# Substitutions in a minibinder against a DUF4258 domain-containing protein

The target was a DUF4258 domain-containing protein, represented by a sequence that may cover only one domain of it.

Target sequence: MDPVILASARKHGIEDTDMLHAYRNPIRVFQADDLVMLIGADETGRLLEVGVVAGDGVEFIVHAMAARPRFLERP

The starting design was a helical minibinder of 92 residues: GAEEVLEEARKNARTKEEIKRYMKLLVREFFKMKSEKEMREFIRRIRKVFREKGLEDFGKLVLGILEFAMMTPDLSEEEANNIVDYMMELLK

Here is the predicted structure of the unmutated complex.
Amino acid sequence: MDPVILASARKHGIEDTDMLHAYRNPIRVFQADDLVMLIGADETGRLLEVGVVAGDGVEFIVHAMAARPRFLERP
Amino acid sequence: GAEEVLEEARKNARTKEEIKRYMKLLVREFFKMKSEKEMREFIRRIRKVFREKGLEDFGKLVLGILEFAMMTPDLSEEEANNIVDYMMELLK
Repeated sequence: MDPVILASARKHGIEDTDMLHAYRNPIRVFQADDLVMLIGADETGRLLEVGVVAGDGVEFIVHAMAARPRFLERP
Repeated sequence: GAEEVLEEARKNARTKEEIKRYMKLLVREFFKMKSEKEMREFIRRIRKVFREKGLEDFGKLVLGILEFAMMTPDLSEEEANNIVDYMMELLK
């Protein structure tokens, strides 16, 4: 099932299709108790951070923007 | 303050409209906090209240917003309240 994209996710100008591509194809996942931050590529290969909240059987994309360096650290 | 809002929510939140109102009050108290330790403890207390009331799924939504706010300092109280409103409309 597709997640619901909220207005807060759109405030950085990331298109819905790019958010969904990153959401469906994550390369890293950072989990807190009640928030998930996904790192994935958009359709052009740019890395996005996508924040997801889930509850009552629904997933919401609440945040999306170009991935910040703290989420891109490499071994 | 924050303890008073938590106790009022524990005693009085029954309908979805009341739950939404208390969620917004909890958001307001969270944005007054100055330390991460204080914020994490508040999140834990909110989770317990929602679990006790059988509202864990709604609790996860507001708690996720608060954790997002801790990780992303450009999220304002107003934006957090708008997210709560929108989520509650979609779940009705």

The site on the target centred on strands carrying V4, L6, V53, G55, V58, F60, V62 and H63. Around them lay an acidic loop (A32, D33, D34 and L35), another loop bearing D56, a helix with A7, S8 and K11, and the stretch from R68 to F71. The binder met this surface mainly through helices 4 and 5.

All structures and binding effects described here were computed, not measured. Each mutant was made from, and compared with, the best design so far, termed the incumbent.

## M87V

M87, on binder helix 5, lay against target V53 and F60 and was replaced by valine. The prediction was that M87V left binding essentially unchanged. Valine kept the contact with F60 but no longer reached V53. Elsewhere, target K11 lost its salt bridge to binder D74 and gained packing against binder E79. The reach of methionine therefore seemed dispensable, although shortening it offered no advantage, and the starting design remained the incumbent.

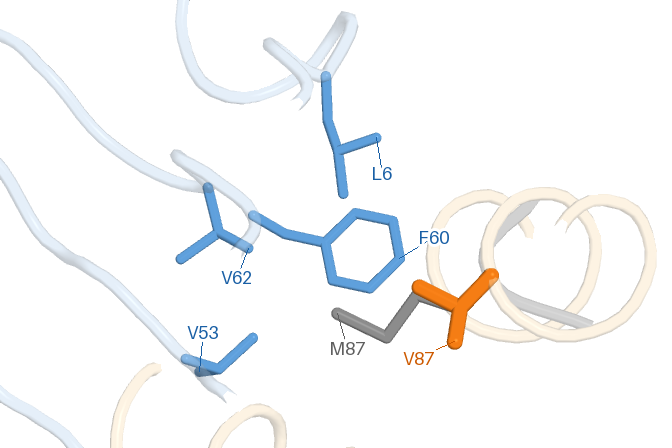
The M87V substitution, with the old side chain in gray, the new one in orange, and target L6, V53, F60 and V62 in blue. The close-ups each come from a single predicted structure, whose polar contacts are dashed; only those that persist from model to model count as bonds in the text.

## E79H

The E79H mutant placed histidine on binder helix 5, where glutamate had formed a salt bridge with target K11. It was predicted to be the weaker binder and was set aside. No reliable model of the complex emerged, but histidine is mostly uncharged at neutral pH and was probably a poor replacement for a carboxylate facing lysine.

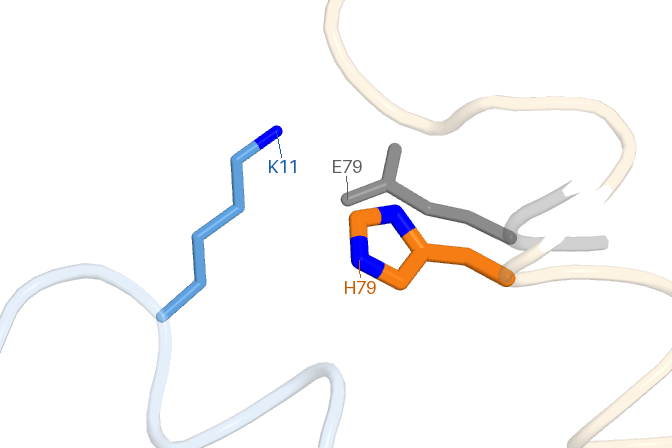
E79H beside target K11.

## E79Y and M87W

Two substitutions were made together in binder helix 5: E79Y, at the salt bridge to target K11, and M87W, at the contact with target V53 and F60. The computed outcome for binding was a decline, and neither was kept. The mutant could not be placed on the target with confidence. Loss of the charge pair would agree with E79H, but crowding by tryptophan could also have contributed.

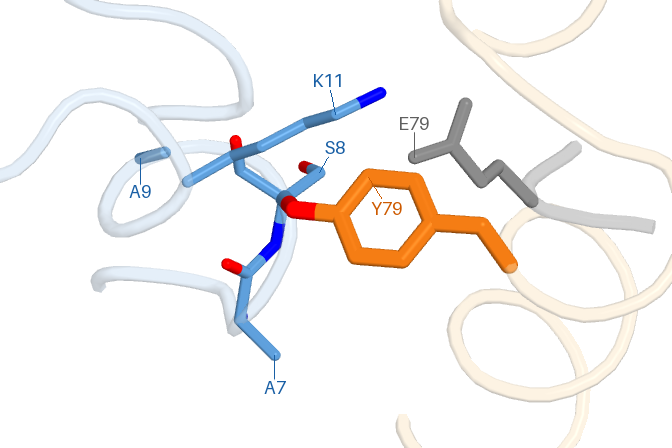
E79Y with target A7, S8, A9 and K11.

## R47H

R47, on binder helix 3, formed salt bridges with target D33 and D34 and was changed to histidine. Modelling suggested that R47H weakened binding, so arginine stayed. The new contacts could not be established. A shorter, largely neutral side chain would presumably lack both the reach and the charge to engage the acidic loop.

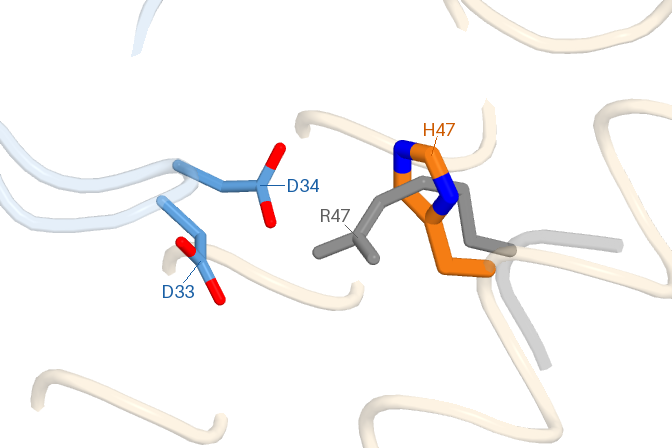
R47H with target D33 and D34.

## G64V and T72W

This mutant combined G64V, where binder helix 4 grazed target D34, L35 and V53, with T72W, where a binder loop lightly met target H63 and R68. It was the weaker binder in the prediction and was dropped. Its bound arrangement was uncertain, and the substitutions were not tested separately. Either might have added bulk where there was little room, since sparse contact need not imply an empty pocket.

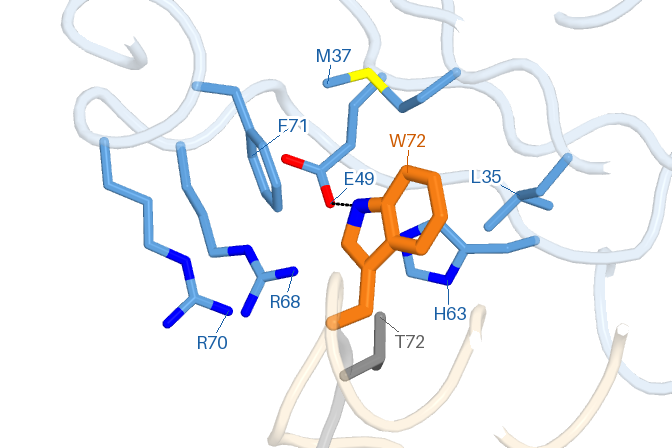
T72W among target L35, M37, E49, H63, R68, R70 and F71.

## L90V

Binder L90, which rested on target V4 and F60 from helix 5, was shortened to valine. The result was an improvement in predicted binding, and L90V became part of the incumbent. Valine touched the same residues, so the contacts did not explain the gain. A compact side chain may simply have let the helix sit more comfortably against the strands.

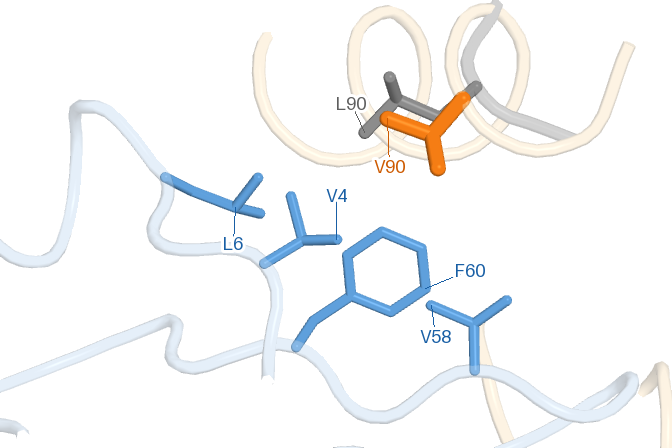
L90V with target V4, L6, V58 and F60.

## E67G

E67G removed a side chain from binder helix 4 that hydrogen-bonded to the backbone of target D34 and L35 while lying near the like charges of D33 and D34. Binding was expected to stay about the same, and the incumbent kept E67.

Glycine only brushed target A32 and L35. Binder I43, D57 and M71 gained packing on target D33, D56 and A32, respectively. Meanwhile, binder R47 lost its salt bridge to D33, and target D56 lost a backbone hydrogen bond with binder D57 and packing with binder F58. Relief of repulsion and the new packing may have offset these losses.

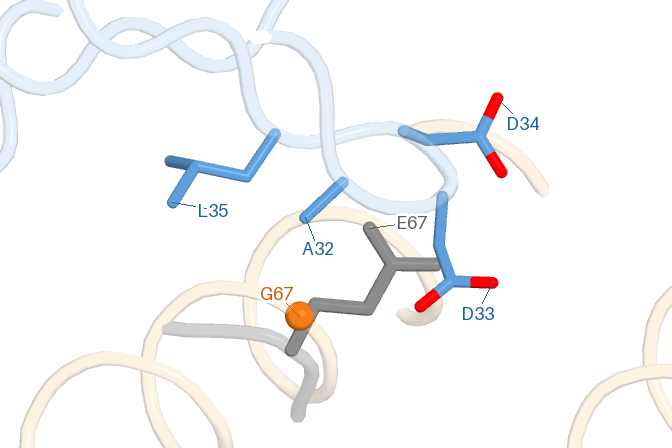
E67G beside target A32, D33, D34 and L35.

## L91D

The L91D mutant introduced aspartate near the end of binder helix 5, where leucine had contacted target D56, V58 and F60. It was predicted to be a far weaker binder and was rejected. Although no dependable complex was obtained, the chemistry suggested two costs: a charge replaced hydrocarbon against a nonpolar patch, and it did so close to the negative D56.

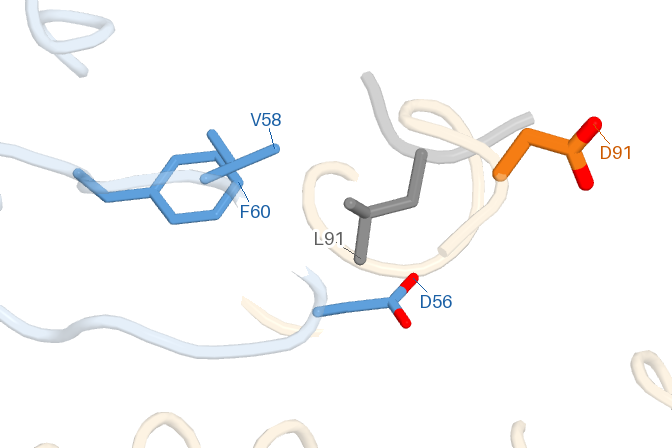
L91D laid onto the earlier design's pose, with target D56, V58 and F60.

## L63I

On binder helix 4, L63 lay against target D34 and was exchanged for its isomer, isoleucine. Computed binding improved, and L63I was carried forward. I63 still touched D34, which gained packing from binder K60 and lost it from binder E67. At target D56, binder D57 traded a backbone hydrogen bond for packing, and binder F58 lost contact. Branching nearer the backbone may have adjusted the seating of the helix, though no single contact accounted for the gain.

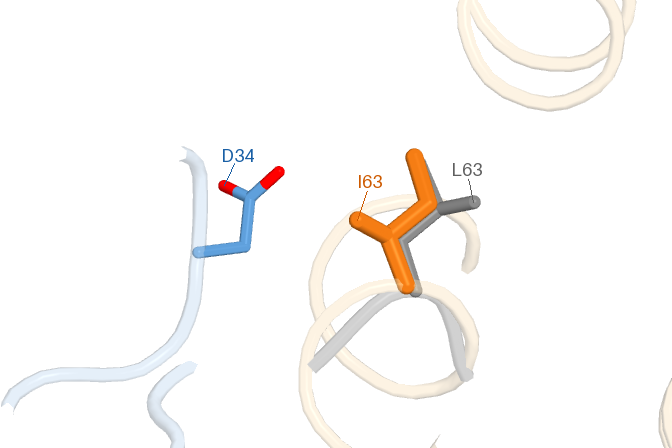
L63I beside target D34.

## I43Y

I43, on binder helix 3, made only marginal contact with target D33 before its replacement by tyrosine. The prediction was that I43Y weakened binding, and it was not retained.

Tyrosine did pack against D33, and binder R40 gained a salt bridge to that residue. Binder D57 also hydrogen-bonded to the backbone of target D56, and binder E67 touched target A32. However, binder R47 lost its packing on D33, and E67 lost hydrogen bonds to the backbone of D33 and D34. The ring may have displaced interactions worth more than those it added.

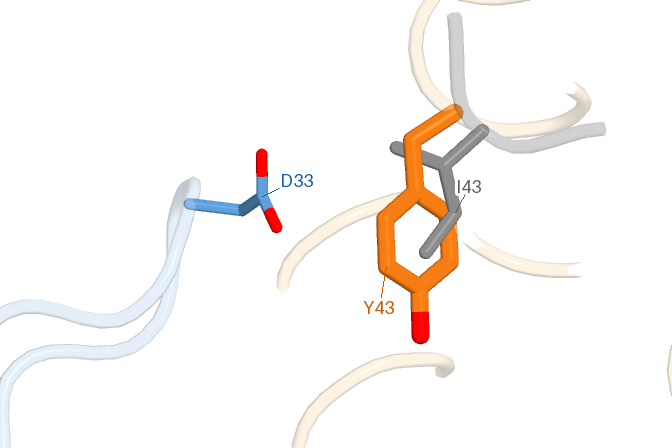
I43Y beside target D33.

## G64L and V90Y

A double mutant was built with G64L, where binder helix 4 skimmed target D34, L35 and V53, and V90Y, where helix 5 met target V4 and F60. It was modelled as much the weaker binder and was discarded. Its position on the target remained unresolved. Both substitutions added considerable volume, and either could have held the helices away from the strands.

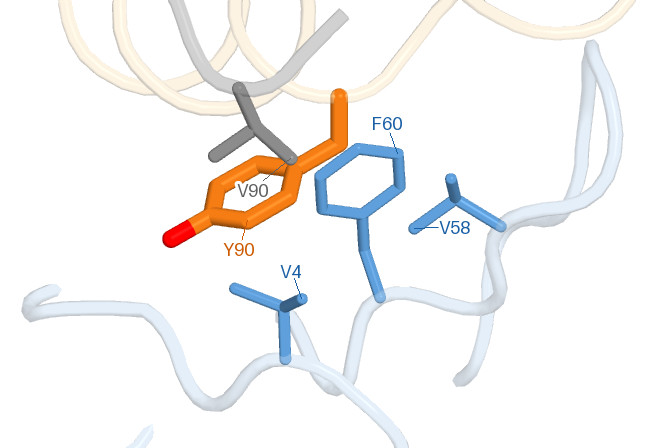
V90Y laid onto the earlier design's pose, with target V4, V58 and F60.

## D57Q

Glutamine was substituted for D57 of binder helix 4, which touched target G55 and D56 and brought its negative charge close to that of D56. The outcome was better predicted binding, and D57Q joined the incumbent. Q57 stayed against D56, while binder K60 gained a salt bridge with target D34. The neutral amide probably helped by preserving a polar contact without the repulsion.

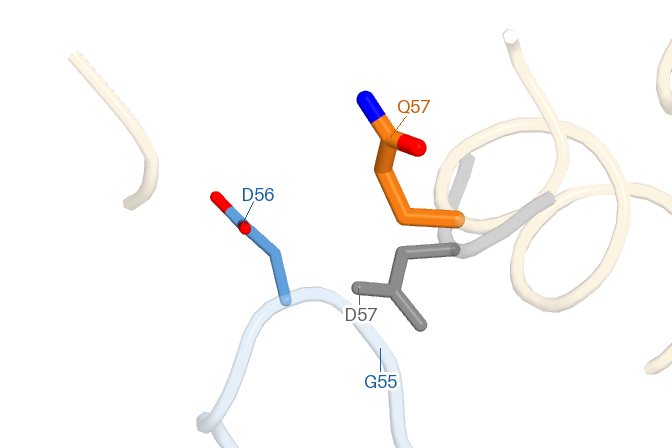
D57Q with target G55 and D56.

## E67K

E67K reversed a charge on binder helix 4. In the incumbent, E67 lay against target D33 and L35 and hydrogen-bonded to the backbone of D33, D34 and L35, despite the nearby aspartate charges. The substitution was expected to weaken binding severely, and glutamate was kept.

No trustworthy pose was found. Because glycine had been tolerated in an earlier incumbent, lost hydrogen bonds seemed an incomplete explanation. Lysine may have carried its own penalty by presenting a long, positive hydrogen-bond donor to backbone amides that suit an acceptor, whatever the net charge of the loop.

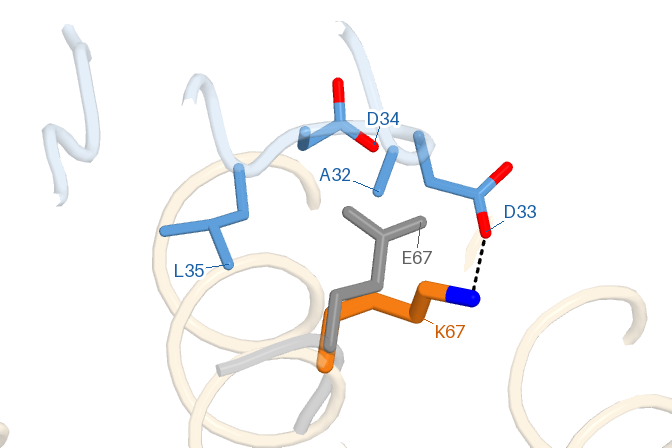
E67K with target A32, D33, D34 and L35.

## V90M

The V90M mutant lengthened the side chain of binder helix 5 that rested on target V4 and F60. It was by far the weaker binder in the prediction, so valine remained. Methionine reached the same residues, leaving the loss unexplained by contacts. Limited space was a plausible reading, consistent with valine outranking leucine and with the poor showing of the mutant containing V90Y.

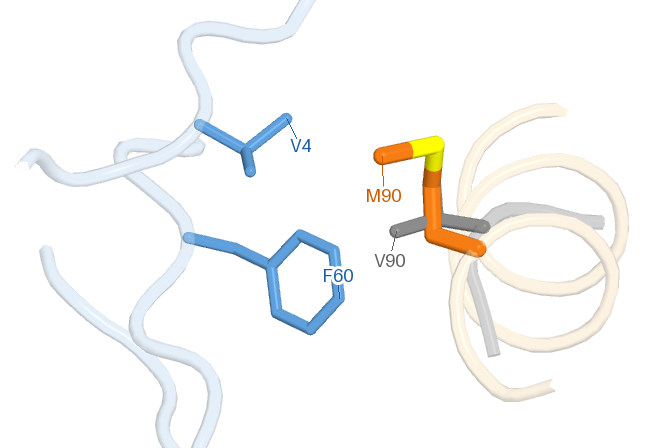
V90M with target V4 and F60.

## I65F and F68K

Binder helix 4 received I65F, at a glancing contact with target V53, and F68K, where the ring had lain against target L35, V62 and H63. Predicted binding declined steeply, and the incumbent stood. The complex could not be modelled with confidence. Burying lysine in a largely nonpolar patch was a likely cost, but crowding by the new phenylalanine could not be excluded.

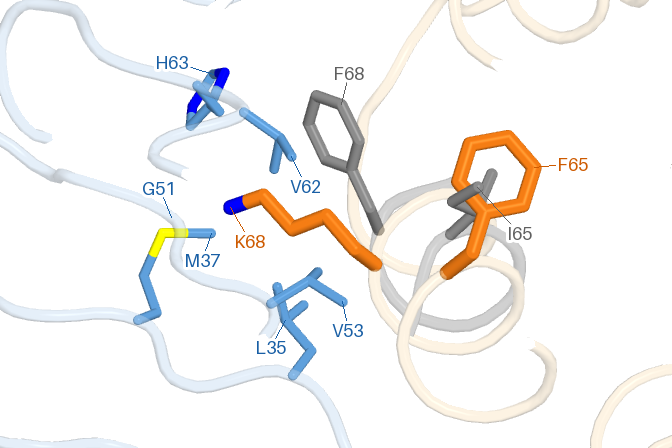
I65F and F68K laid onto the earlier design's pose, with target L35, M37, G51, V53, V62 and H63.

## Y86E

Y86, on binder helix 5, leaned on target L6 and was replaced by glutamate. Modelling indicated that Y86E strengthened binding, and it was adopted. E86 kept the contact with L6, extended to target A7 and hydrogen-bonded to its backbone. That bond may have outweighed the accompanying losses, namely the salt bridge from binder D74 to target K11 and the packing of binder I83 on L6.

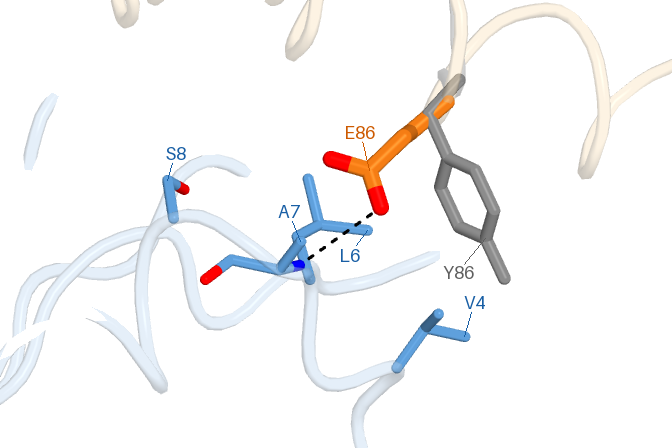
Y86E with target V4, L6, A7 and S8.

## I63V and F68L

This mutant reduced two side chains on binder helix 4, with I63V at the contact with target D34 and F68L at the contact with target L35, V62 and H63. It was predicted to be the stronger binder and became the incumbent. Both residues kept their partners, and binder Q57 gained packing on target G55. Smaller nonpolar side chains may have allowed a closer fit, but neither substitution could be credited alone.

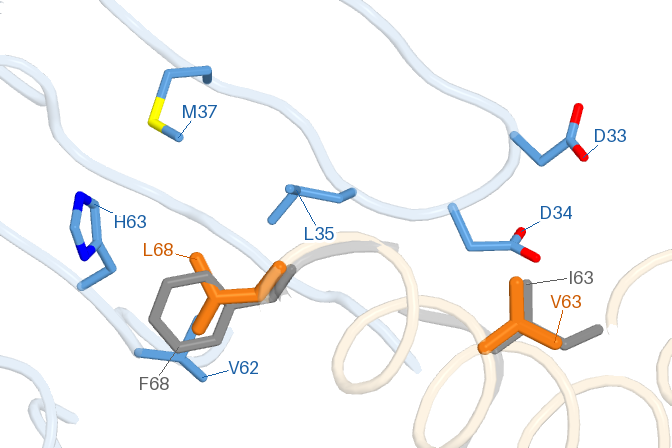
I63V and F68L with target D33, D34, L35, M37, V62 and H63.

## The design carrying D57Q, I63V, F68L, Y86E and L90V

The best design of the series carried Q57, V63 (originally leucine), L68, E86 and V90. It ranked far above the starting design in predicted binding, and its interface was modelled with confidence.

Final sequence: GAEEVLEEARKNARTKEEIKRYMKLLVREFFKMKSEKEMREFIRRIRKVFREKGLEQFGKLVVGILELAMMTPDLSEEEANNIVDEMMEVLK

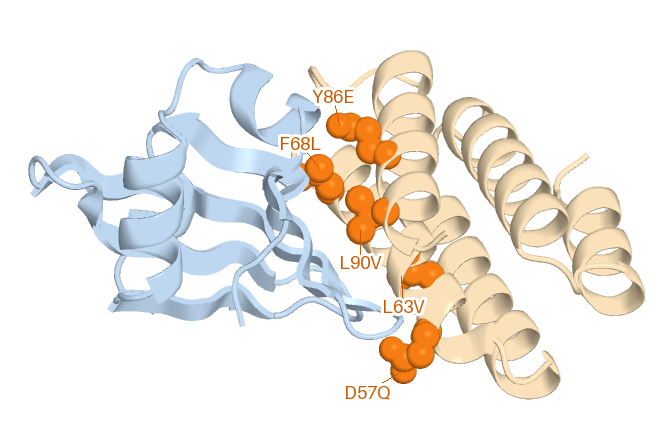
The whole final complex, with the target in pale blue, the binder in pale orange, and side chains that differ from the start as orange spheres.

Over the target's strands, the predictions favored nonpolar binder side chains of modest size. Binder L61, M87, V90 and L91 gathered around target F60, while L68 covered target L35, V62 and H63. Valine was the best residue tried at binder position 90 and was tolerated at 87, and valine at 63 with leucine at 68 was favored as a pair.

Around this core, the predictions favored polar residues matched to their immediate partners. Binder R47 and K60 paired with target D34, neutral Q57 lay beside target D56, and E79 paired with target K11, as did D74 once again in the final model. Binder E86 and E67 hydrogen-bonded to the target backbone, although glycine was tolerated at 67. Binder M71, which met target R68 and F71, was never varied.

The predictions disfavored histidine at binder positions 47 and 79, tyrosine at 43, lysine at 67, methionine at 90 and aspartate at 91. Added bulk at 64 and lysine at 68 were also suspect, though tested only in double mutants. Overall, the favored binder offered this target compact hydrophobic packing, bordered by charges suited to its backbone as well as its side chains.